Engineer: The target is cytochrome c from Tautonia.

Target sequence: MRRSIPAATLATLALAMPLAARPRSGDDPPPIKQIMETLNKGPDSLTAAIGRNLDKSDPDWVALGEQCREYEANVEQLGRNVPPRGEPASWSRLTTAYLGNARALSAAVKAQDRQAALAAHGKIEQACARCHVNHKP

Starting minibinder: MSKISSSELQELESKAQDFLERFIATSSLEELYELLDNFEELQDKYADSAEAQKLLSRYMNAALAYLFKNNQ

The predicted pose of the binder on its target:
């Protein structure tokens, strides 16, 4: 019988997250500024490290996998924040698109597809500009 | 095409430079969105060319440096 497949039990995990009604310190996303510094600020940022790795003729795909996993996790947390200014719908749309680009980068790295990874990394950089013109002048 | 010619790359750089000049010059949010949409079309058109993607990345990073100037 296929109805005993525990795929439905994953829905109970989703229910646990919103039931707190208010964020707790353990459930709160990191502040936007901290996330942006980790993702995009300076030569030690994940964006810069990923870019340097993709520039190699033979990228370190193991390191890239770890970098992209951390990148994707941080972008997901960004979408859980409230925008410092601008419309919440715009924030939701832009952070959803940004997460989509981060997931495309992760998929390209898993496939060891350097050209697709460069394209996704470029989309991530462009997404930074799009969000900043809306939400951080 | 996966391989970009030298003349195509020069033409792409001309478009990317025009994007950057307009991005810096405009005060219109609507024009900024249009410029970013057009840039994304270039990214999509040349998705299979690492050389084109690296060129476009250089110009986008210049645009980002301009934007981050307001956060100093």
């Amino acid at each position: 019988m296929r109805r005993s497949i525990p795929a439905a039990t994953l829905a109970t995990l989703a229910l646990a997250m919103p039931l707190a009604a208010r964020p707790r310190s353990g459930d709160d996303p990191p502040p936007i500024k901290q996330i942006m510094e980790t993702l995009n600020k300076g030569p030690d940022s994940l964006t810069a490290a990923i870019g340097r790795n993709l520039d190699k003729s033979d990228p370190d795909w193991v390191a890239l996998g770890e970098q992209c996993r951390e990148y994707e996790a941080n972008v997901e947390q960004l979408g859980r924040n409230v925008p410092p200014r601008g419309e919440p719908a715009s924030w939701s749309r832009l952070t959803t698109a940004y997460l989509g680009n981060a997931r495309a980068l992760s998929a390209a790295v898993k496939a060891q597809d350097r050209q697709a990874a460069l394209a996704a990394h470029g989309k991530i950089e462009q997404a930074c500009a799009r969000c900043h013109v809306n939400h951080k002048p | 095409m996966s391989k970009i010619s030298s003349s195509e790359l020069q033409e792409l750089e001309s478009k990317a430079q025009d994007f950057l000049e307009r991005f810096i010059a405009t005060s219109s949010l609507e024009e900024l969105y249009e410029l970013l949409d057009n840039f994304e079309e270039l990214q999509d058109k040349y998705a299979d060319s690492a050389e084109a993607q690296k060129l476009l990345s250089r110009y986008m990073n210049a645009a980002l440096a301009y934007l981050f100037k307001n956060n100093q």

Analyst: Every structure and binding effect here is a computed prediction, not a measurement.

Engineer: What happens with L36->Y, in the binder's second helix?

Analyst: Computed binding goes down sharply. L36 rests against the target's A129 and R130, and its backbone hydrogen-bonds to R130. With tyrosine, the model cannot place the binder reliably, so there are no new contacts to read. The ring may be too large for a spot so close to the target helix.

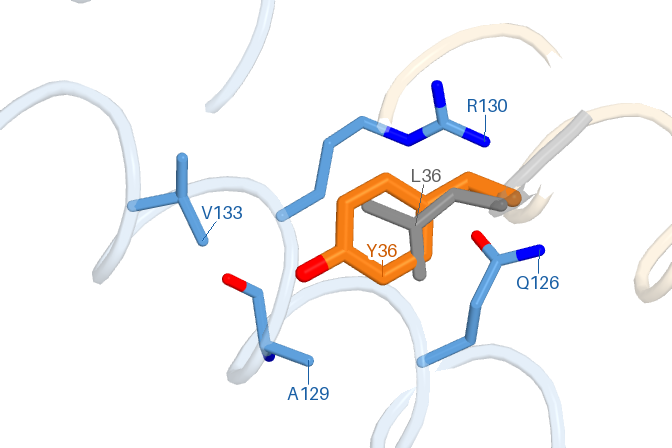
The binder's L36->Y swap near the target's Q126, A129, R130 and V133, with the old side chain gray, the new one orange and target residues blue. Dashes in these pictures mark polar contacts in a single prediction; the text goes by what most predictions agree on, which may be fewer bonds.

Engineer: What about Y33->E, one turn earlier on that helix?

Analyst: This variant outperforms the start in silico and becomes the running best. Y33 lies against the target's V133 and N134 and hydrogen-bonds to N134. Glutamate gives up the packing, keeps a hydrogen bond to N134 and forms a salt bridge with the target's R130. An acid is a plausible partner for that arginine, though losing the bulky ring could also matter.

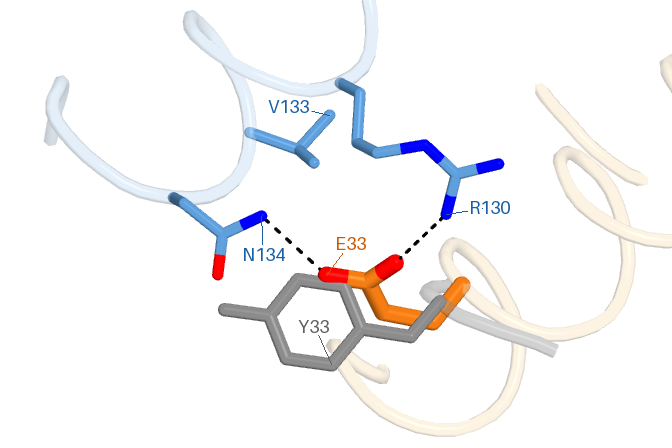
The binder's Y33->E swap beside the target's R130, V133 and N134.

Engineer: With E33 in place, how does F68->I fare?

Analyst: Computed binding is about level, so the running best keeps F68. This phenylalanine, late in the binder's third helix, leans on the target's H132, while isoleucine only grazes it. The aromatic contact appears to contribute little.

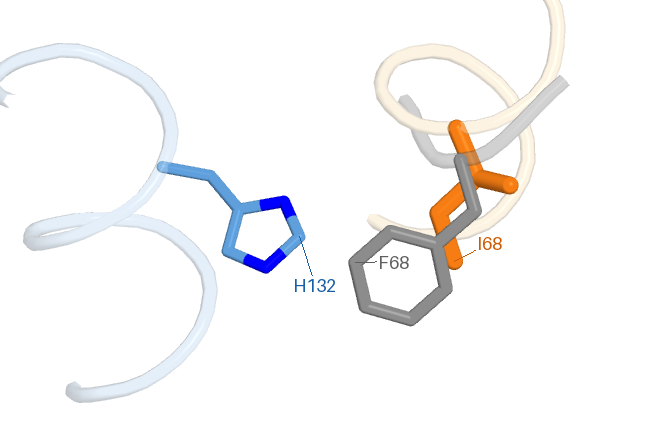
The binder's F68->I swap next to the target's H132.

Engineer: Suppose we go back to position 33 with E33->T.

Analyst: The predicted effect is neutral, and E33 stays. Threonine loses the salt bridge to the target's R130 and the hydrogen bond to N134, and only brushes R130. So those bonds are unlikely to be the whole reason glutamate helps. Both residues are smaller than tyrosine, and shedding the ring may be what counts.

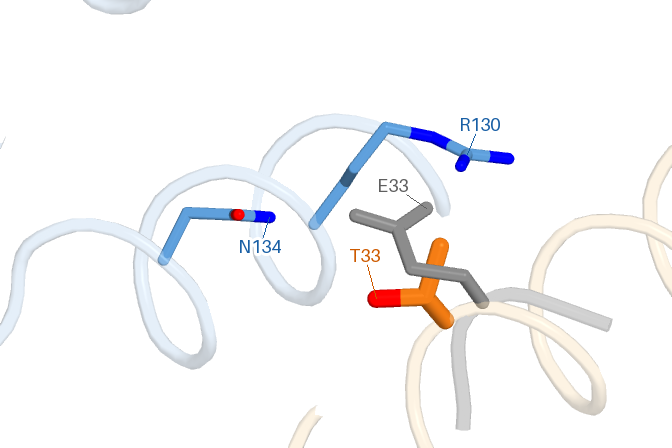
The binder's E33->T swap near the target's R130 and N134.

Engineer: And Q43->S, farther along the second helix?

Analyst: It underperforms the running best in silico. Q43 reaches the backbone of the target's G122 with a hydrogen bond and lies against K123. The shorter serine bonds to the target's Q126 instead. The binder's F39 and Q53 also pick up Q126, while its E40 loses the packing and salt bridge with K123 and the hydrogen bond to Q126. The new arrangement seems a poor trade for the old one.

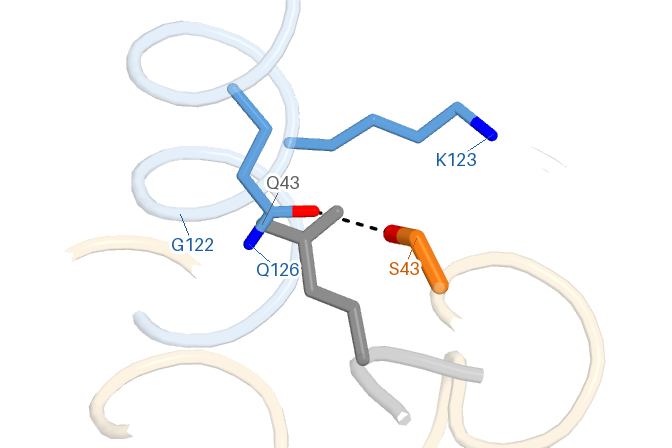
The binder's Q43->S swap among the target's G122, K123 and Q126.

Engineer: What does M60->N do in the third helix?

Analyst: The predicted effect is strongly negative. M60 lies across the target's E125 and Q126. Asparagine still touches Q126 and adds a hydrogen bond to the backbone of E125. Elsewhere, the binder's F23 meets the target's A129, and E40 loses its bond to Q126. Even polar side chains have nonpolar stems, and a long, flexible methionine probably covers these better than a short amide can.

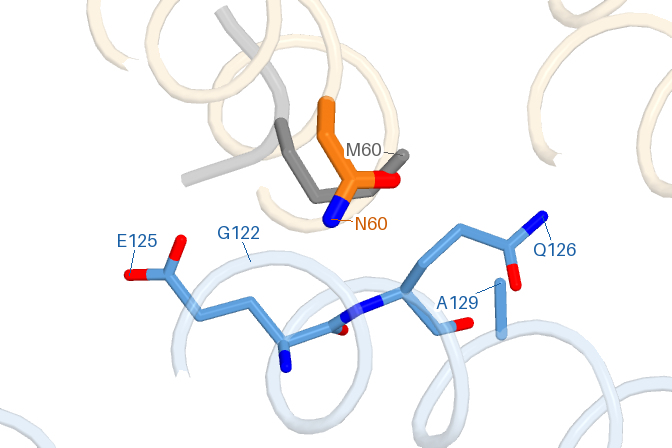
The binder's M60->N swap near the target's G122, E125, Q126 and A129.

Engineer: What if A47->Y, Q53->E and K54->L are made together?

Analyst: Computed binding goes down, and none is kept. In the loop before the binder's third helix, tyrosine 47 skims the target's Q115 and A119 just as alanine does. Within that helix, glutamate 53 keeps glutamine's contact with A119. K54 touches the target's L118 and sits near the like-charged R114, whereas leucine removes that charge and touches D55 and L118. The binder's E40 also gains packing with the target's Q126, and F68 with the target's N40. These contacts do not explain the loss, and no single swap can be blamed.

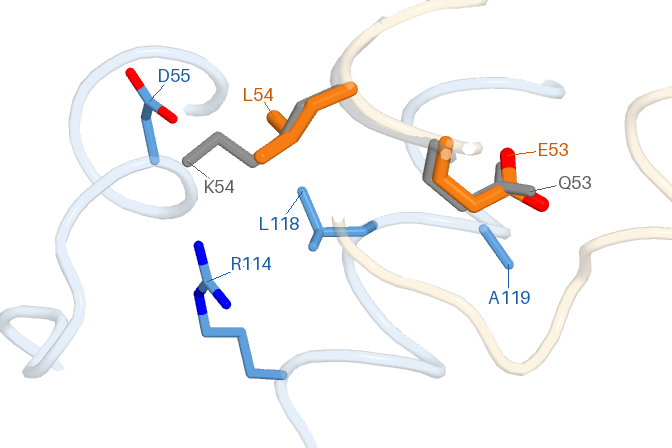
The binder's K54->L and Q53->E swaps near the target's D55, R114, L118 and A119.

Engineer: How about D48->S, in that same loop?

Analyst: Computed binding holds steady, so the running best is unchanged. Aspartate and serine both hydrogen-bond to the target's Q115 through the binder's backbone. Such a bond needs no particular side chain, which may be why the swap matters so little.

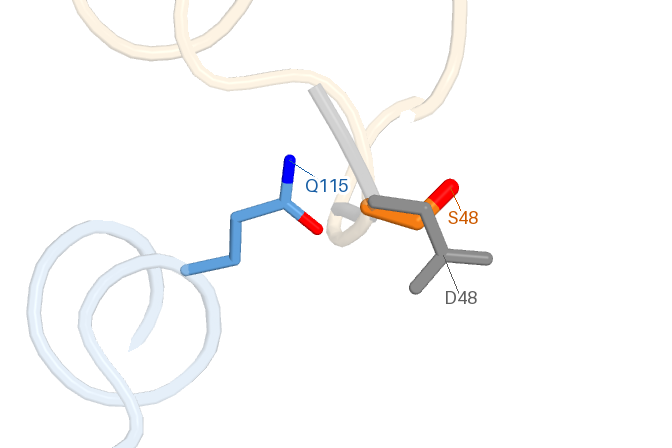
The binder's D48->S swap beside the target's Q115.

Engineer: What comes of combining D44->S, K54->R and L64->I?

Analyst: The variant underperforms badly in silico. In the running best, D44 forms a salt bridge with the target's K123, K54 sits by L118 and R114, and L64 nestles against E125, C128 and A129. The variant has no dependable modeled placement. Serine removes a charge, arginine enlarges a positive side chain, and isoleucine moves a branch toward the backbone, but their effects cannot be separated.

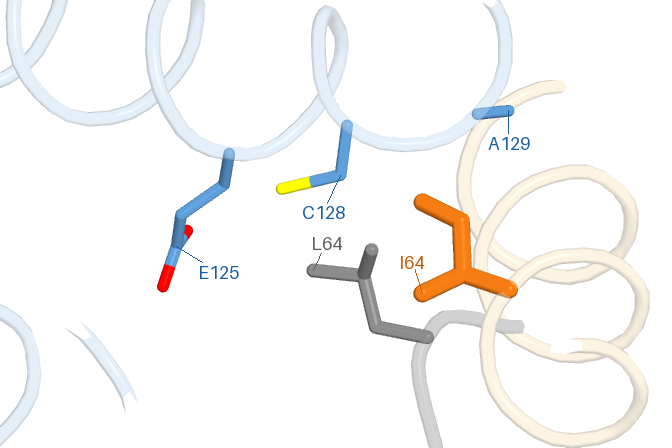
The binder's L64->I swap near the target's E125, C128 and A129.

Engineer: And D44->E alone, which keeps the charge?

Analyst: Computed binding drops steeply. Both acids form a salt bridge with the target's K123, so the contacts do not account for it. Glutamate's extra carbon may fit less comfortably, but that is a guess.

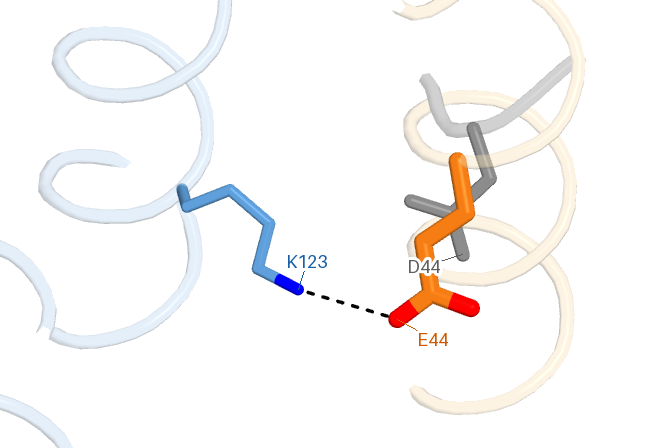
The binder's D44->E swap facing the target's K123.

Engineer: What does L36->I give?

Analyst: A large negative effect is predicted. Leucine fits against the target's A129 and R130, but with isoleucine the binder's position becomes uncertain. The two have the same size and differ in branching. Taken with the tyrosine result, this suggests the site needs leucine's shape, and that being hydrophobic is not enough.

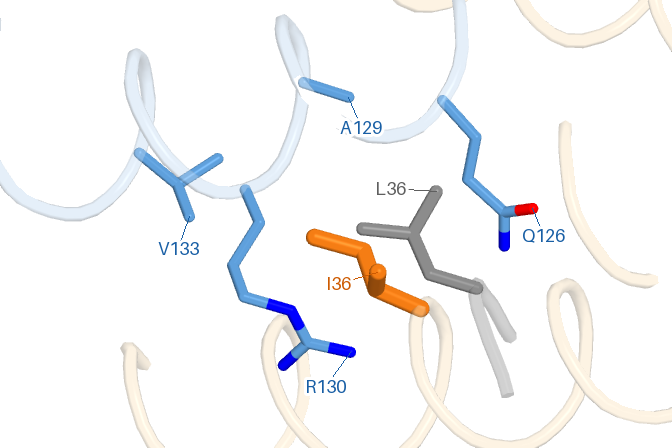
The binder's L36->I swap near the target's Q126, A129, R130 and V133.

Engineer: How do D48->S, A50->I and F68->I behave together?

Analyst: Computed binding goes up, and all three carry forward into the new running best. A50, at the start of the third helix, hardly reaches the target's R114, Q115 and L118, while isoleucine settles against Q115 and L118. S48 now only grazes Q115, without the backbone bond, and I68 leaves H132 and has no stable target contact. The binder's E40 gains packing with Q126.

Since D48->S and F68->I are each neutral alone, the added nonpolar surface at position 50 is the likeliest cause. A50->I is not tested alone, however, so the combination may matter.

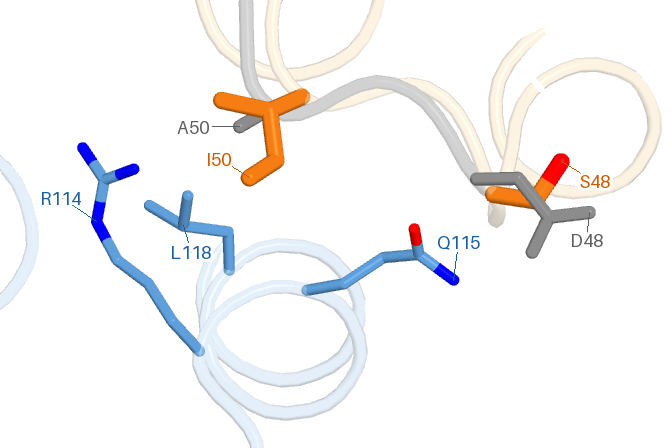
The binder's A50->I and D48->S swaps near the target's R114, Q115 and L118.

Engineer: From that design, what about E40->R?

Analyst: Computed binding goes down a long way. E40, in the second helix, forms salt bridges with the target's K123 and R130, lies against K123 and Q126, and hydrogen-bonds to Q126. Arginine keeps the packing and the hydrogen bond but loses the salt bridges, and the binder's Q43 loses its contact with K123. A positive charge between these positive target residues is probably repelled.

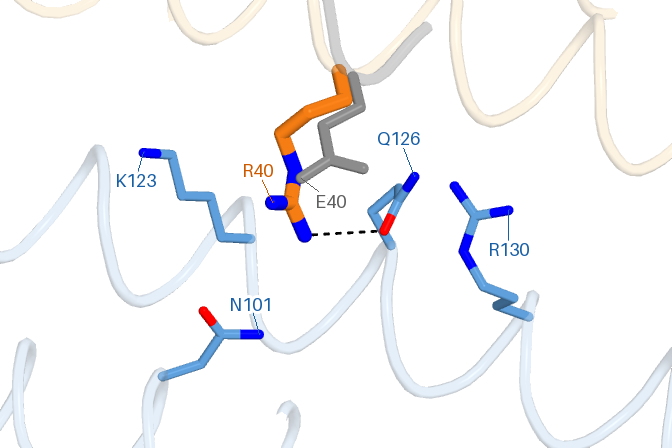
The binder's E40->R swap among the target's N101, K123, Q126 and R130.

Engineer: How does K54->I compare?

Analyst: It underperforms in silico, so lysine stays. In the running best, K54 forms a salt bridge with the target's D55, despite being near R114. Isoleucine loses the bridge and makes only faint contact with R114, and E40 loses its packing with Q126. Lysine's pairing with D55 seems worth more than relief from the nearby like charge.

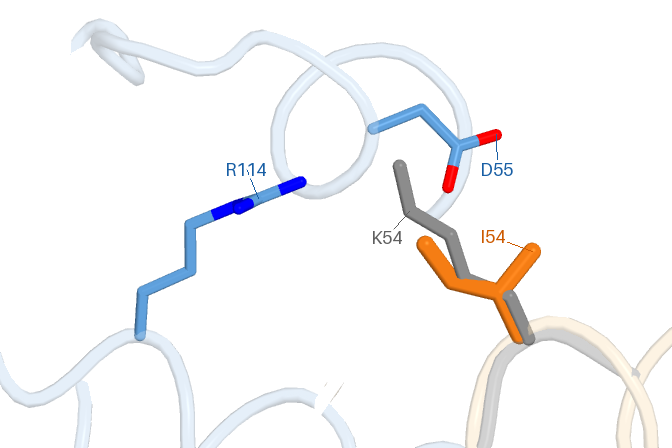
The binder's K54->I swap near the target's D55 and R114.

Engineer: What is the effect of E40->H?

Analyst: It is predicted to be heavily negative. Histidine still lies against the target's K123 and Q126, but the salt bridges to K123 and R130 and the hydrogen bond to Q126 are gone. Histidine is mostly uncharged, so repulsion alone is unlikely to explain the results here. What it shares with arginine is the loss of the acid.

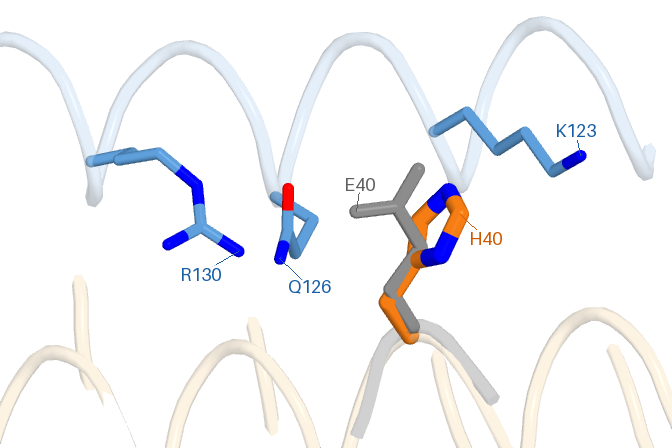
The binder's E40->H swap among the target's K123, Q126 and R130.

Engineer: And S57->N, in the third helix?

Analyst: Computed binding goes down. S57 hydrogen-bonds to the target's E125. Asparagine bonds to the backbone of L118 instead, and the binder's K54 loses its salt bridge with the target's D55. The small hydroxyl appears to suit this spot, where a larger amide may disturb its neighbors.

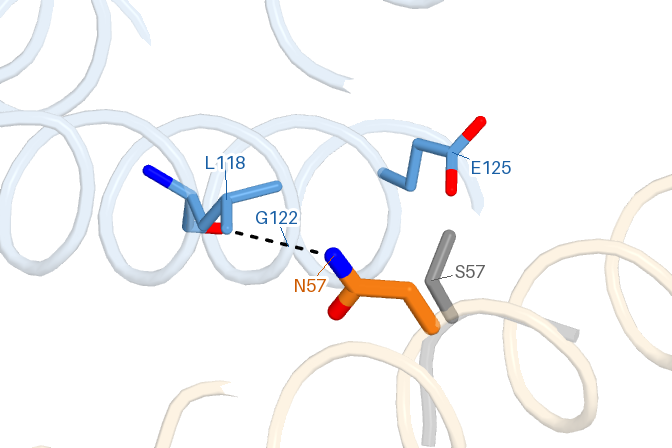
The binder's S57->N swap near the target's L118, G122 and E125.

Engineer: Which design is best overall?

Analyst: The one carrying Y33->E, D48->S, A50->I and F68->I. It far outperforms the start in silico, and its interface is modeled with confidence.

Final sequence: MSKISSSELQELESKAQDFLERFIATSSLEELEELLDNFEELQDKYASSIEAQKLLSRYMNAALAYLIKNNQ

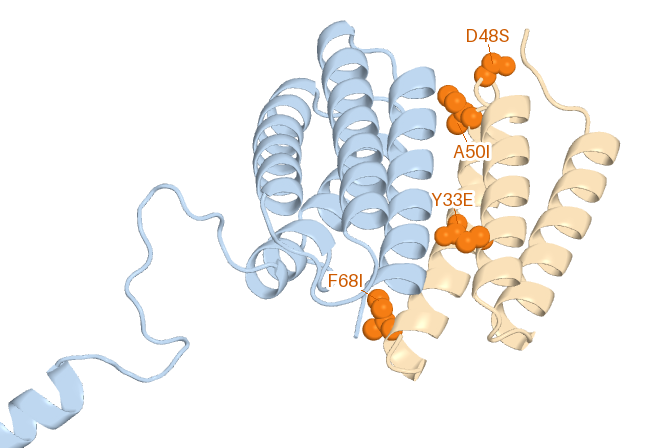
The whole final complex, with the target pale blue, the binder pale orange and the side chains that differ from the start as orange spheres.

Engineer: So what does this target want from a binder?

Analyst: The predictions favor two helices lying along the target's stretch from Q115 to N134. The binder's second helix presents acids to the target's K123 and R130, with glutamate at 40 and aspartate at 44, supported by the untested D37. Q43 supplies the reach to the backbone of G122, and position 36 needs leucine against A129 and R130.

On the third helix, they favor methionine at 60 over the target's E125 and Q126, a small hydroxyl at 57 for E125, lysine at 54 near D55, and probably isoleucine at 50 against Q115 and L118. The binder's L29, L32, L64 and L67 add nonpolar contact around A129 and V133, and N61 bonds to E125, though none is tested alone. Positions 48 and 68 tolerate the swaps tried, and 33 accepts glutamate or threonine.

The predictions argue against losing the acid at 40, lengthening it at 44, tyrosine at 33 or 36, and short polar replacements at 43 or 60. Even swaps that look conservative, such as L36->I and D44->E, carry a large predicted cost.